# Mutating a nanobody against a bacterial glycosyltransferase

The target was a glycosyltransferase family 1 protein from Ideonella dechloratans.

Target sequence: MLDLAKLQDALEALHRRTAISLTVISNNRSKFKTLTRNWQVPAFYLEWSSSTFSRALRSHQVALIPITRNPFTVCKTNNRLATALLHGLGVAANSIPSYQPFAEACVLDNWTKQLERLVRDTQWRSQLNARGLASLAQHWQLRQIAAQWHEQLSSLCSPSVHKSD

Starting nanobody, numbered sequentially: QVQLQESGGGLVQAGGSLRLSCAASGSDISTGHTTWYRQAPGKQREWVATMFSSGKIAYASSVEGRFTLSRDNAKNTVYLQMNSLKPEDTAVYYCNLFQRLTFYWGQGTQVTVSS

This is the structural model for those sequences.
Amino acid sequence: MLDLAKLQDALEALHRRTAISLTVISNNRSKFKTLTRNWQVPAFYLEWSSSTFSRALRSHQVALIPITRNPFTVCKTNNRLATALLHGLGVAANSIPSYQPFAEACVLDNWTKQLERLVRDTQWRSQLNARGLASLAQHWQLRQIAAQWHEQLSSLCSPSVHKSD
Amino acid sequence: QVQLQESGGGLVQAGGSLRLSCAASGSDISTGHTTWYRQAPGKQREWVATMFSSGKIAYASSVEGRFTLSRDNAKNTVYLQMNSLKPEDTAVYYCNLFQRLTFYWGQGTQVTVSS
């Protein structure tokens, strides 16, 4: 939730230019209420649920994945980014190592001008999503190869996996 | 069981045209995203164009203005019209369908553009 708080100014500035709404999907309603209490952007809370998550994504146009880089977050997979792309969304995110293969398919580390374009320019958003799906189709084969390499590399070293906040 | 069959490849002189077909069976092609890829010998598979289920279309910059996607729902087929072909368009062209969070691949069709 702290990562979302850093977006307040950018989202309010965007909202003044183009009306938007924000849906926050999490398991912490009280933290959502505290963070968004004074926001000038309409913000709605949705409890995460495996039965509703996919439908919620399909009703939106852009996914925001703010991440503060630290020892926990730099080890995170691209699961959220991949899931958003698979559901037809444009993606704006902070970059972490697992997001780099999608640099041509997402807005990375640009919460102002490129985020605004991602929201306003439907054709550009569709082109980015198409590039993302193309990368995911190729990475499916790479994931199978990487799983084999990870097994071999794990016998040589032990990468750390840390909980996210 | 979803299956994709590409057709329409062949040999053509530079400046010529070809139309590739991607016919689906076992699923309605219009409910998914249809993507064309190409792979030249010794190169990585390259994205060419995508038709979304909504009908929106995206093209790679290398083909924009020369290639056109279309769909015939009655034939359950997506077409790639390739005009102003260049020798660098020579590749095996693959159809891909993304549907219900699953990727399906065709076997590919060879396109050869002679100078």

All structures and effects described here were computed, so they are plausible predictions that no measurement has confirmed.

## Variant 1

The first mutation, F52→Y, added a hydroxyl to a ring in the nanobody's CDR2 that rested against target S126 and A130. It was expected to reduce affinity, and the starting design remained the baseline. No reliable bound arrangement emerged. A hydroxyl entering an interface generally needs a hydrogen-bond partner, and these surroundings may not have positioned it to find one.

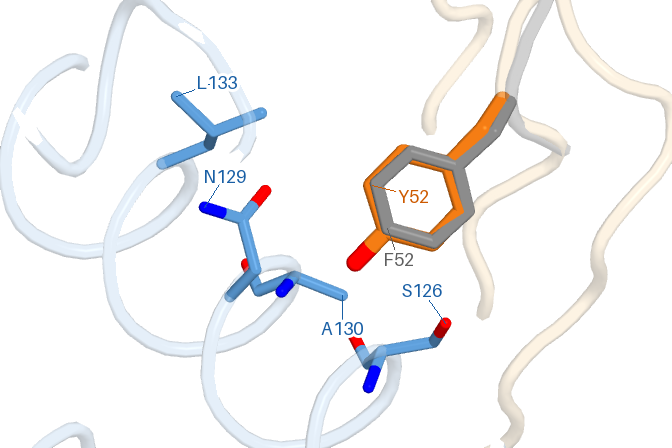
F52→Y overlaid on the baseline pose near target S126 and A130, with the old side chain gray, the new one orange and target residues blue. The close-ups each come from a single predicted structure, whose polar contacts are dashed; the description keeps to bonds found in a majority of the models.

## Variant 2

In H33→M + F52→Q + A58→S + Y59→Q, the original histidine grazed target L133, the phenylalanine met S126 and A130, and the alanine touched Q127, to which the tyrosine's backbone was hydrogen-bonded. A large reduction in affinity was expected. The nanobody could not be placed with confidence. Losing the ring at position 52 may have contributed, but no mutation was isolated.

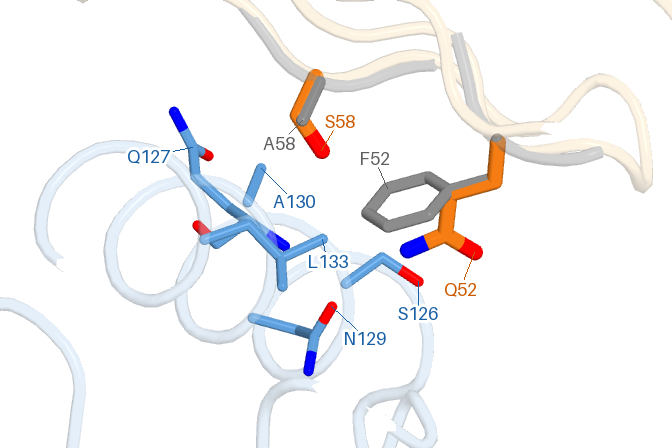
A58→S and F52→Q superimposed on the baseline pose beside target S126, Q127 and A130.

## Variant 3

H33→M + T50→P + I57→K + A58→S altered light contacts from nanobody H33 and I57 to target L133 and Q123, and firmer ones from T50 and A58 to target A130 and Q127. The set was expected to reduce affinity sharply, and its binding geometry was uncertain. Proline lacks a backbone NH and could have disturbed the strand leading into CDR2.

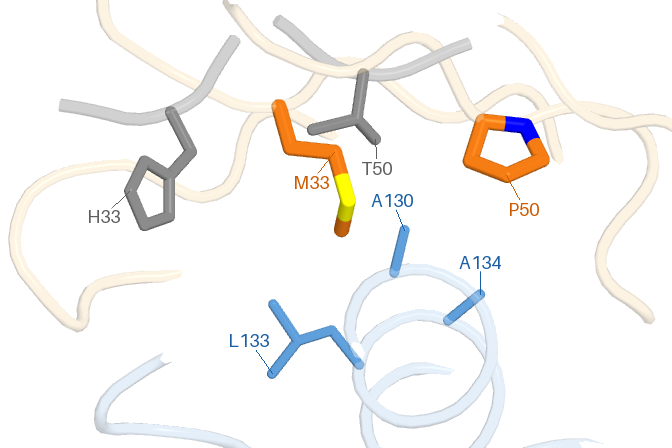
H33→M and T50→P with target A130, L133 and A134.

## Variant 4

Next came F52→Y + K56→L + A58→N + L101→V. The original CDR2 residues lay along target T122, S126, Q127 and A130, while L101 in CDR3 brushed target L86 and H87. Expected affinity fell steeply. With no dependable model of the complex, the cost could not be divided among the mutations.

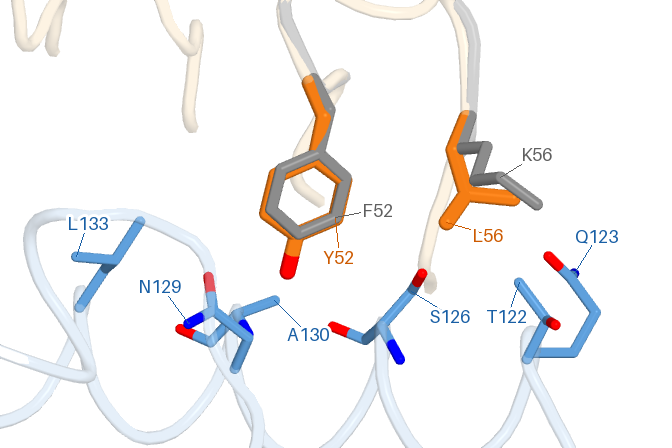
F52→Y and K56→L laid over the baseline pose near target T122, S126 and A130.

## Variant 5

L101→M replaced only the CDR3 leucine that skimmed target L86 and H87. This mutation was expected to enhance affinity, and the variant became the baseline. M101 settled against target L86, and nearby nanobody F103 gained contact with target W140. Methionine is hydrophobic like leucine but longer and unbranched, which probably let it fit the surface at L86 more closely.

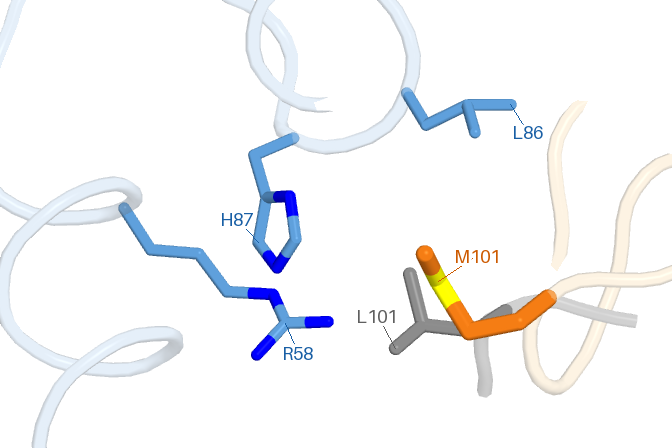
L101→M beside target R58, L86 and H87.

## Variant 6

T50→W + K56→L + A58→V + T102→V changed CDR2 residues that touched target A130, T122, S126 and Q127, along with a CDR3 threonine hydrogen-bonded to target W140. Together they were expected to reduce affinity greatly. No convincing complex was found. Tryptophan may have been too bulky for position 50, and valine, though shaped like threonine, has no hydroxyl for hydrogen bonding.

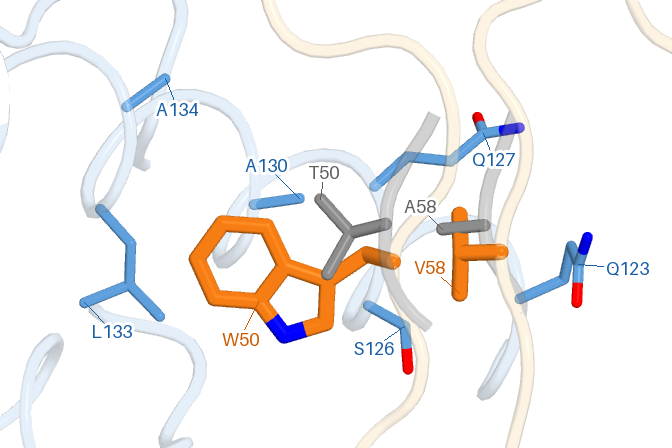
A58→V and T50→W facing target Q127, A130 and A134.

## Variant 7

K56→S + Y59→T + T102→R + F103→R involved both CDR2 and CDR3. The lysine met target T122 and S126, the tyrosine's backbone bonded to Q127, the threonine bonded to W140, and the phenylalanine nestled among L86, L136, A137 and W140. The prediction was for much lower affinity, with no trustworthy placement. A charged arginine at position 103 was plausibly a poor match for that hydrophobic patch, though the other mutations could also have mattered.

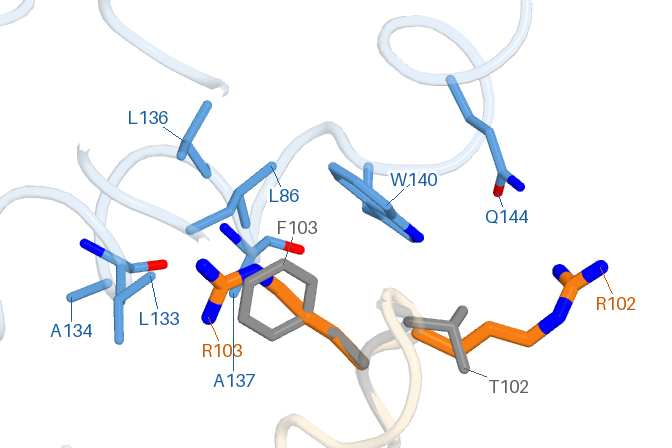
F103→R and T102→R overlaid on the baseline pose near target L86, L136, A137 and W140.

## Variant 8

In F52→Y + S54→D + K56→R + F98→L, nanobody F52 had rested on target S126 and A130, and S54 had no steady partner. K56 had touched target T122 and S126, while F98 in CDR3 leaned on target L86. The combination was expected to enhance affinity, and all four mutations joined M101 in the new baseline.

Y52 lay against target G88, S126 and N129, forming hydrogen bonds to N129 and to the backbone of S126 and A130. R56 kept the contact with target T122 and hydrogen-bonded to target S126 and the G88 backbone, despite approaching the like charge of target R125. L98 touched target L86 and L133, while D54 made no lasting contact. Nanobody W47 lost its contacts with target R131 and A134, and T50 eased away from target A130.

The new hydrogen bonds probably outweighed those losses. Because F52→Y alone had been unfavorable, the tyrosine apparently depended on its companions, perhaps the arginine, whose guanidinium group can bridge several acceptors. No single mutation could take the credit.

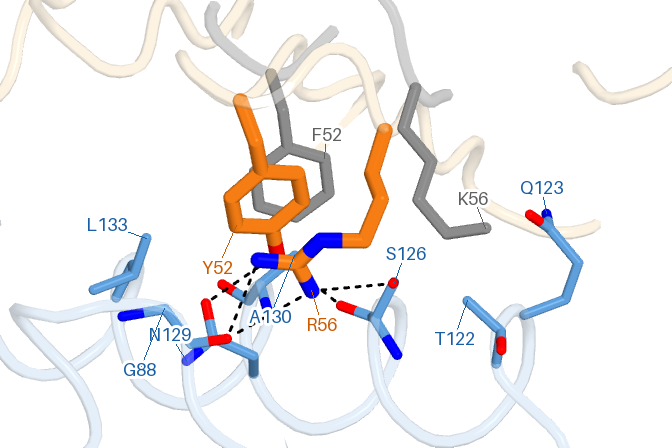
F52→Y and K56→R with target G88, T122, S126, N129 and A130.

## Variant 9

Y52→W + R56→K + N96→V + T102→A replaced the CDR2 pair bonded to target G88, S126, N129 and A130, plus CDR3 residues now in marginal contact with target A137 and W140. Affinity was expected to drop substantially, and the bound geometry was unresolved. Tryptophan and lysine preserved aromatic character and charge, but probably could not reproduce the pair's hydrogen bonds.

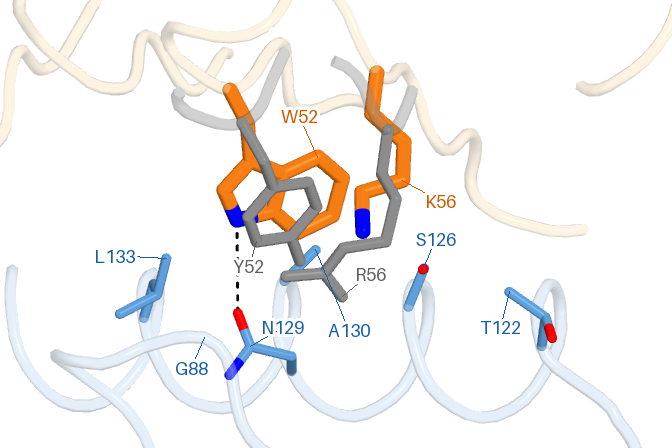
Y52→W and R56→K near target G88, S126 and N129.

## Variant 10

H33→Y + Y52→T + R56→V + I57→E changed the same hydrogen-bonding pair, a CDR1 histidine that grazed target L86, H87, G88 and L133, and an isoleucine that brushed target Q123. These mutations were expected to reduce affinity severely. No reliable pose supported an explanation, although threonine and valine seemed too short to reach the pair's former partners.

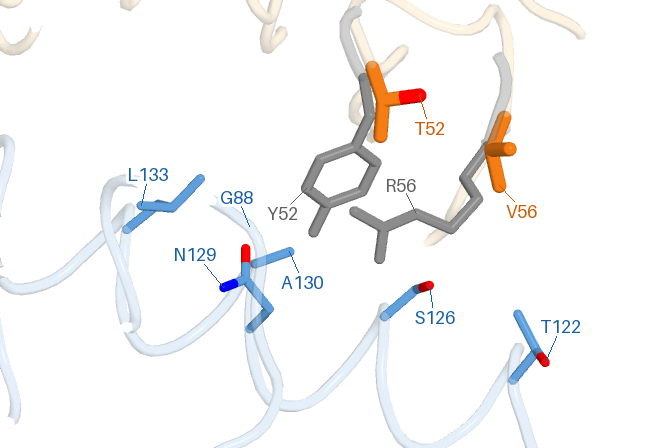
Y52→T and R56→V superimposed on the baseline pose beside target G88, T122, S126 and N129.

## Variant 11

T31→L + T34→V + Y52→F + I57→T removed the hydroxyl from the tyrosine bonded to target S126, N129 and A130. The CDR1 threonines had no steady target contact, and the isoleucine only skimmed target Q123. Reduced affinity was expected.

F52 still lay against target S126 and A130, but without hydrogen bonds, and the other new residues made no stable contact. Although unchanged, nanobody R56 lost its bond to target G88 and its contact with T122, while W47 regained target R131. This suggested that the tyrosine helped position the arginine, though the accompanying mutations left room for doubt.

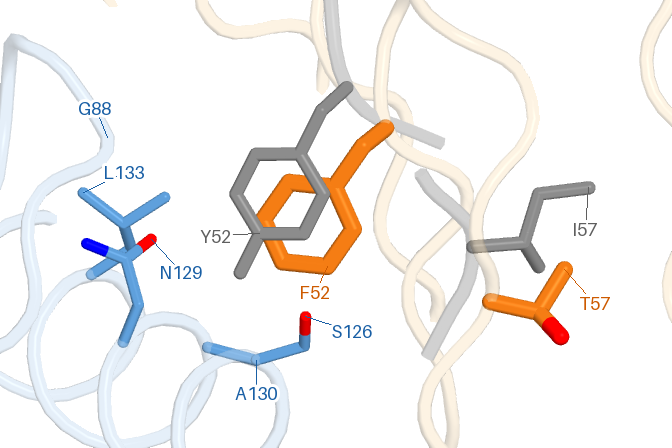
Y52→F and I57→T with target G88, S126, N129 and A130.

## Variant 12

Before A58→D + N96→T + M101→P + F103→T, the alanine sat against target S126 and Q127, and the asparagine grazed A137. The methionine and phenylalanine together covered target L86, H87, L136, A137 and W140. A major loss of affinity was predicted, and the nanobody had no well-defined position. Shrinking both large CDR3 side chains probably uncovered hydrophobic surface, and proline may also have reshaped the loop.

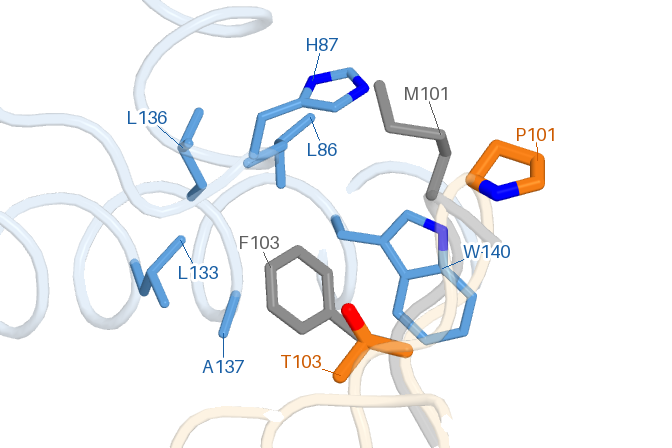
F103→T and M101→P laid over the baseline pose near target L86, H87, L136 and W140.

## Variant 13

Y52→L + Y59→Q + L98→D + M101→L affected tyrosines hydrogen-bonded along the target helix from S126 to A130, and CDR3 residues touching target L86, H87 and L133. The variant was expected to have greatly reduced affinity. Its contacts could not be established. Likely costs included losing the Y52 hydroxyl and placing a charged aspartate against the target's leucines.

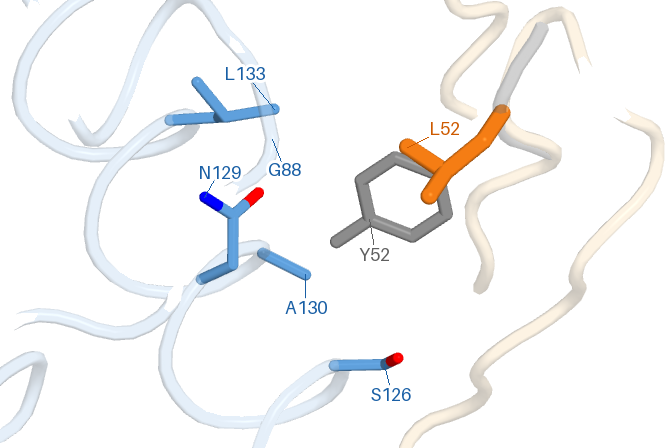
Y52→L overlaid on the baseline pose beside target G88, S126, N129 and A130.

## Variant 14

R56→T alone replaced the arginine that bonded to target G88 and S126, touched T122 and lay near R125. It was expected to reduce affinity. T56 only brushed target Q123 and S126, while nanobody W47 recovered contact with target R131. Arginine's reach and hydrogen bonds were apparently worth more than relief from the neighboring positive charge.

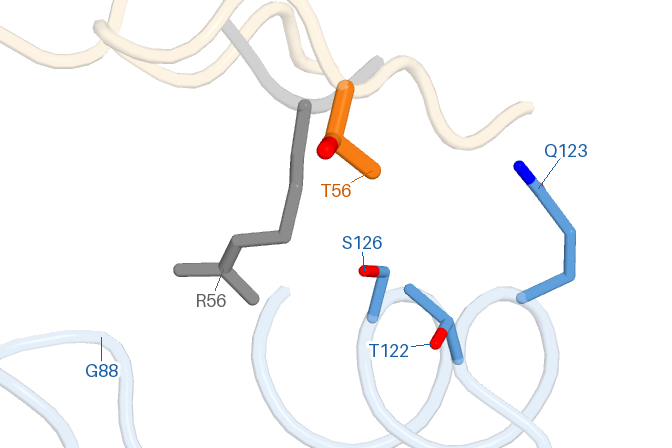
R56→T with target G88, T122, Q123 and S126.

## Variant 15

F103→L exchanged the CDR3 ring lying among target L86, L136, A137 and W140 for a smaller aliphatic group. This one mutation was expected to reduce affinity sharply. L103 retained only target A137. Nanobody H33 gained a hydrogen bond to the backbone of target L86, and W47 lost contact with target Q127. Hydrophobicity alone seemed insufficient, since leucine did not span the patch as the ring had.

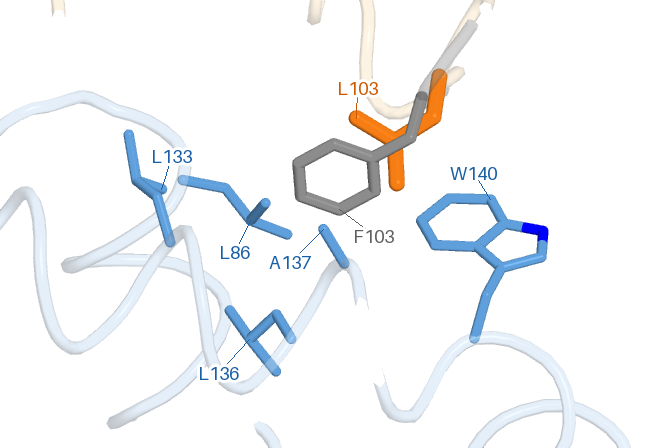
F103→L among target L86, L136, A137 and W140.

## Variant 16

F103→I put a beta-branched side chain in place of the same ring, again facing target L86, L136, A137 and W140. The expected reduction in affinity was large. I103 likewise kept only target A137, and nanobody M101 lost contact with target H87. Similar results from two differently branched residues pointed to a need for phenylalanine's broad, flat surface.

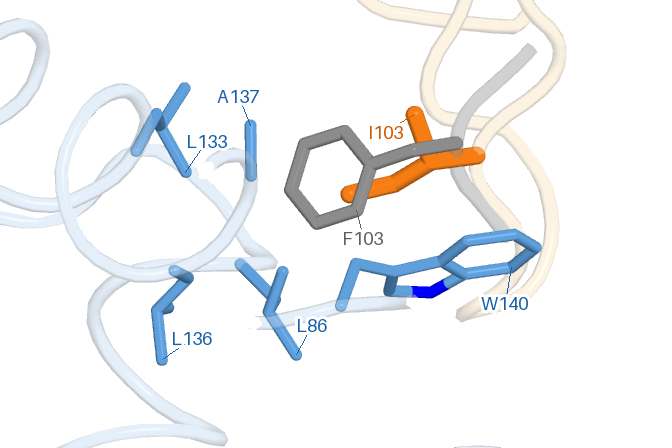
F103→I beside target L86, L136, A137 and W140.

## Variant 17

Y52→L + R56→L + I57→Q + L98→I replaced the pair bonded around target G88, S126 and N129, the isoleucine that skimmed target Q123, and the leucine against target L86 and L133. Predicted affinity fell far below the baseline's, and no credible complex emerged. Leucine side chains cannot form hydrogen bonds, which may explain part of the decline.

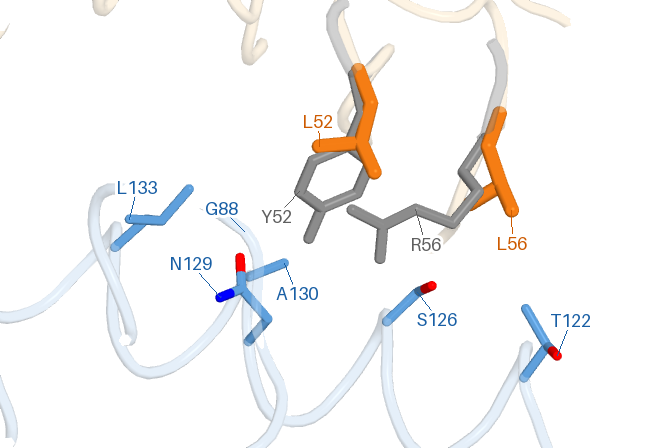
Y52→L and R56→L superimposed on the baseline pose near target G88, S126 and N129.

## Variant 18

T50→M + Y52→I + R56→F + Y59→F changed that hydrogen-bonding pair, a threonine lightly touching target A130, and the tyrosine whose backbone bonded to target Q127. The set was expected to reduce affinity greatly. The bound arrangement was uncertain, but nonpolar replacements plausibly left the target's polar groups without partners.

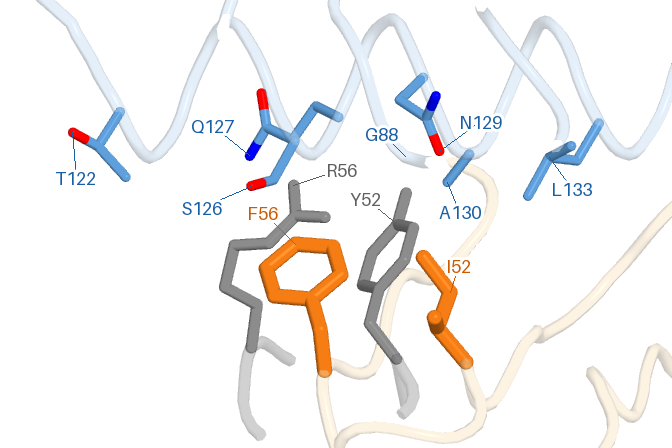
Y52→I and R56→F with target G88, T122, S126 and N129.

## The best design and what the target favored

Variant 8 was the best overall. It carried F52→Y + S54→D + K56→R + F98→L + L101→M, which together were expected to enhance affinity greatly over the start, and its interface was predicted with confidence.

Final nanobody: QVQLQESGGGLVQAGGSLRLSCAASGSDISTGHTTWYRQAPGKQREWVATMYSDGRIAYASSVEGRFTLSRDNAKNTVYLQMNSLKPEDTAVYYCNLLQRMTFYWGQGTQVTVSS

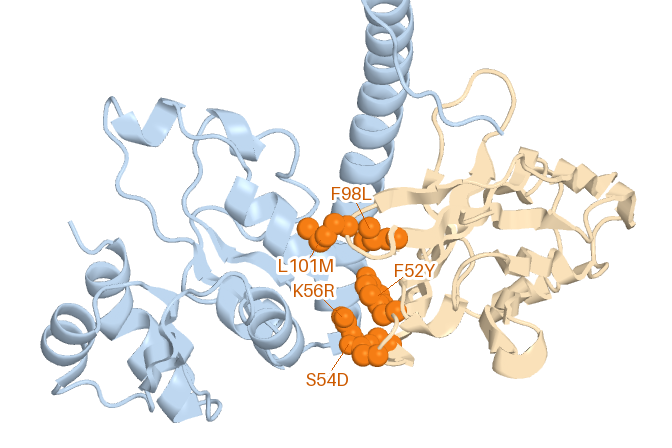
The whole final complex, with the target pale blue, the nanobody pale orange and side chains that differ from the start as orange spheres.

The predictions favored hydrophobic CDR3 side chains over target L86, L133, L136, A137 and W140. The clearest preference was for the phenylalanine ring at nanobody position 103. Flexible methionine was preferred to leucine at 101, and leucine fitted at 98, although its own contribution was never isolated.

Around target G88, S126 and N129, the predictions favored long side chains able to donate hydrogen bonds, with nanobody Y52 and R56 best kept together. Nanobody A58 and the Y59 backbone met target Q127, and framework residues Y37, W47 and W105 lined the same helix. D54 had no evident role at the interface.

The predicted changes to avoid were smaller aliphatic residues at 103 and a short side chain at 56. Evidence from combined mutations also argued against removing the Y52 hydroxyl once R56 was present, making that pair nonpolar, or putting charge against the target's hydrophobic patch.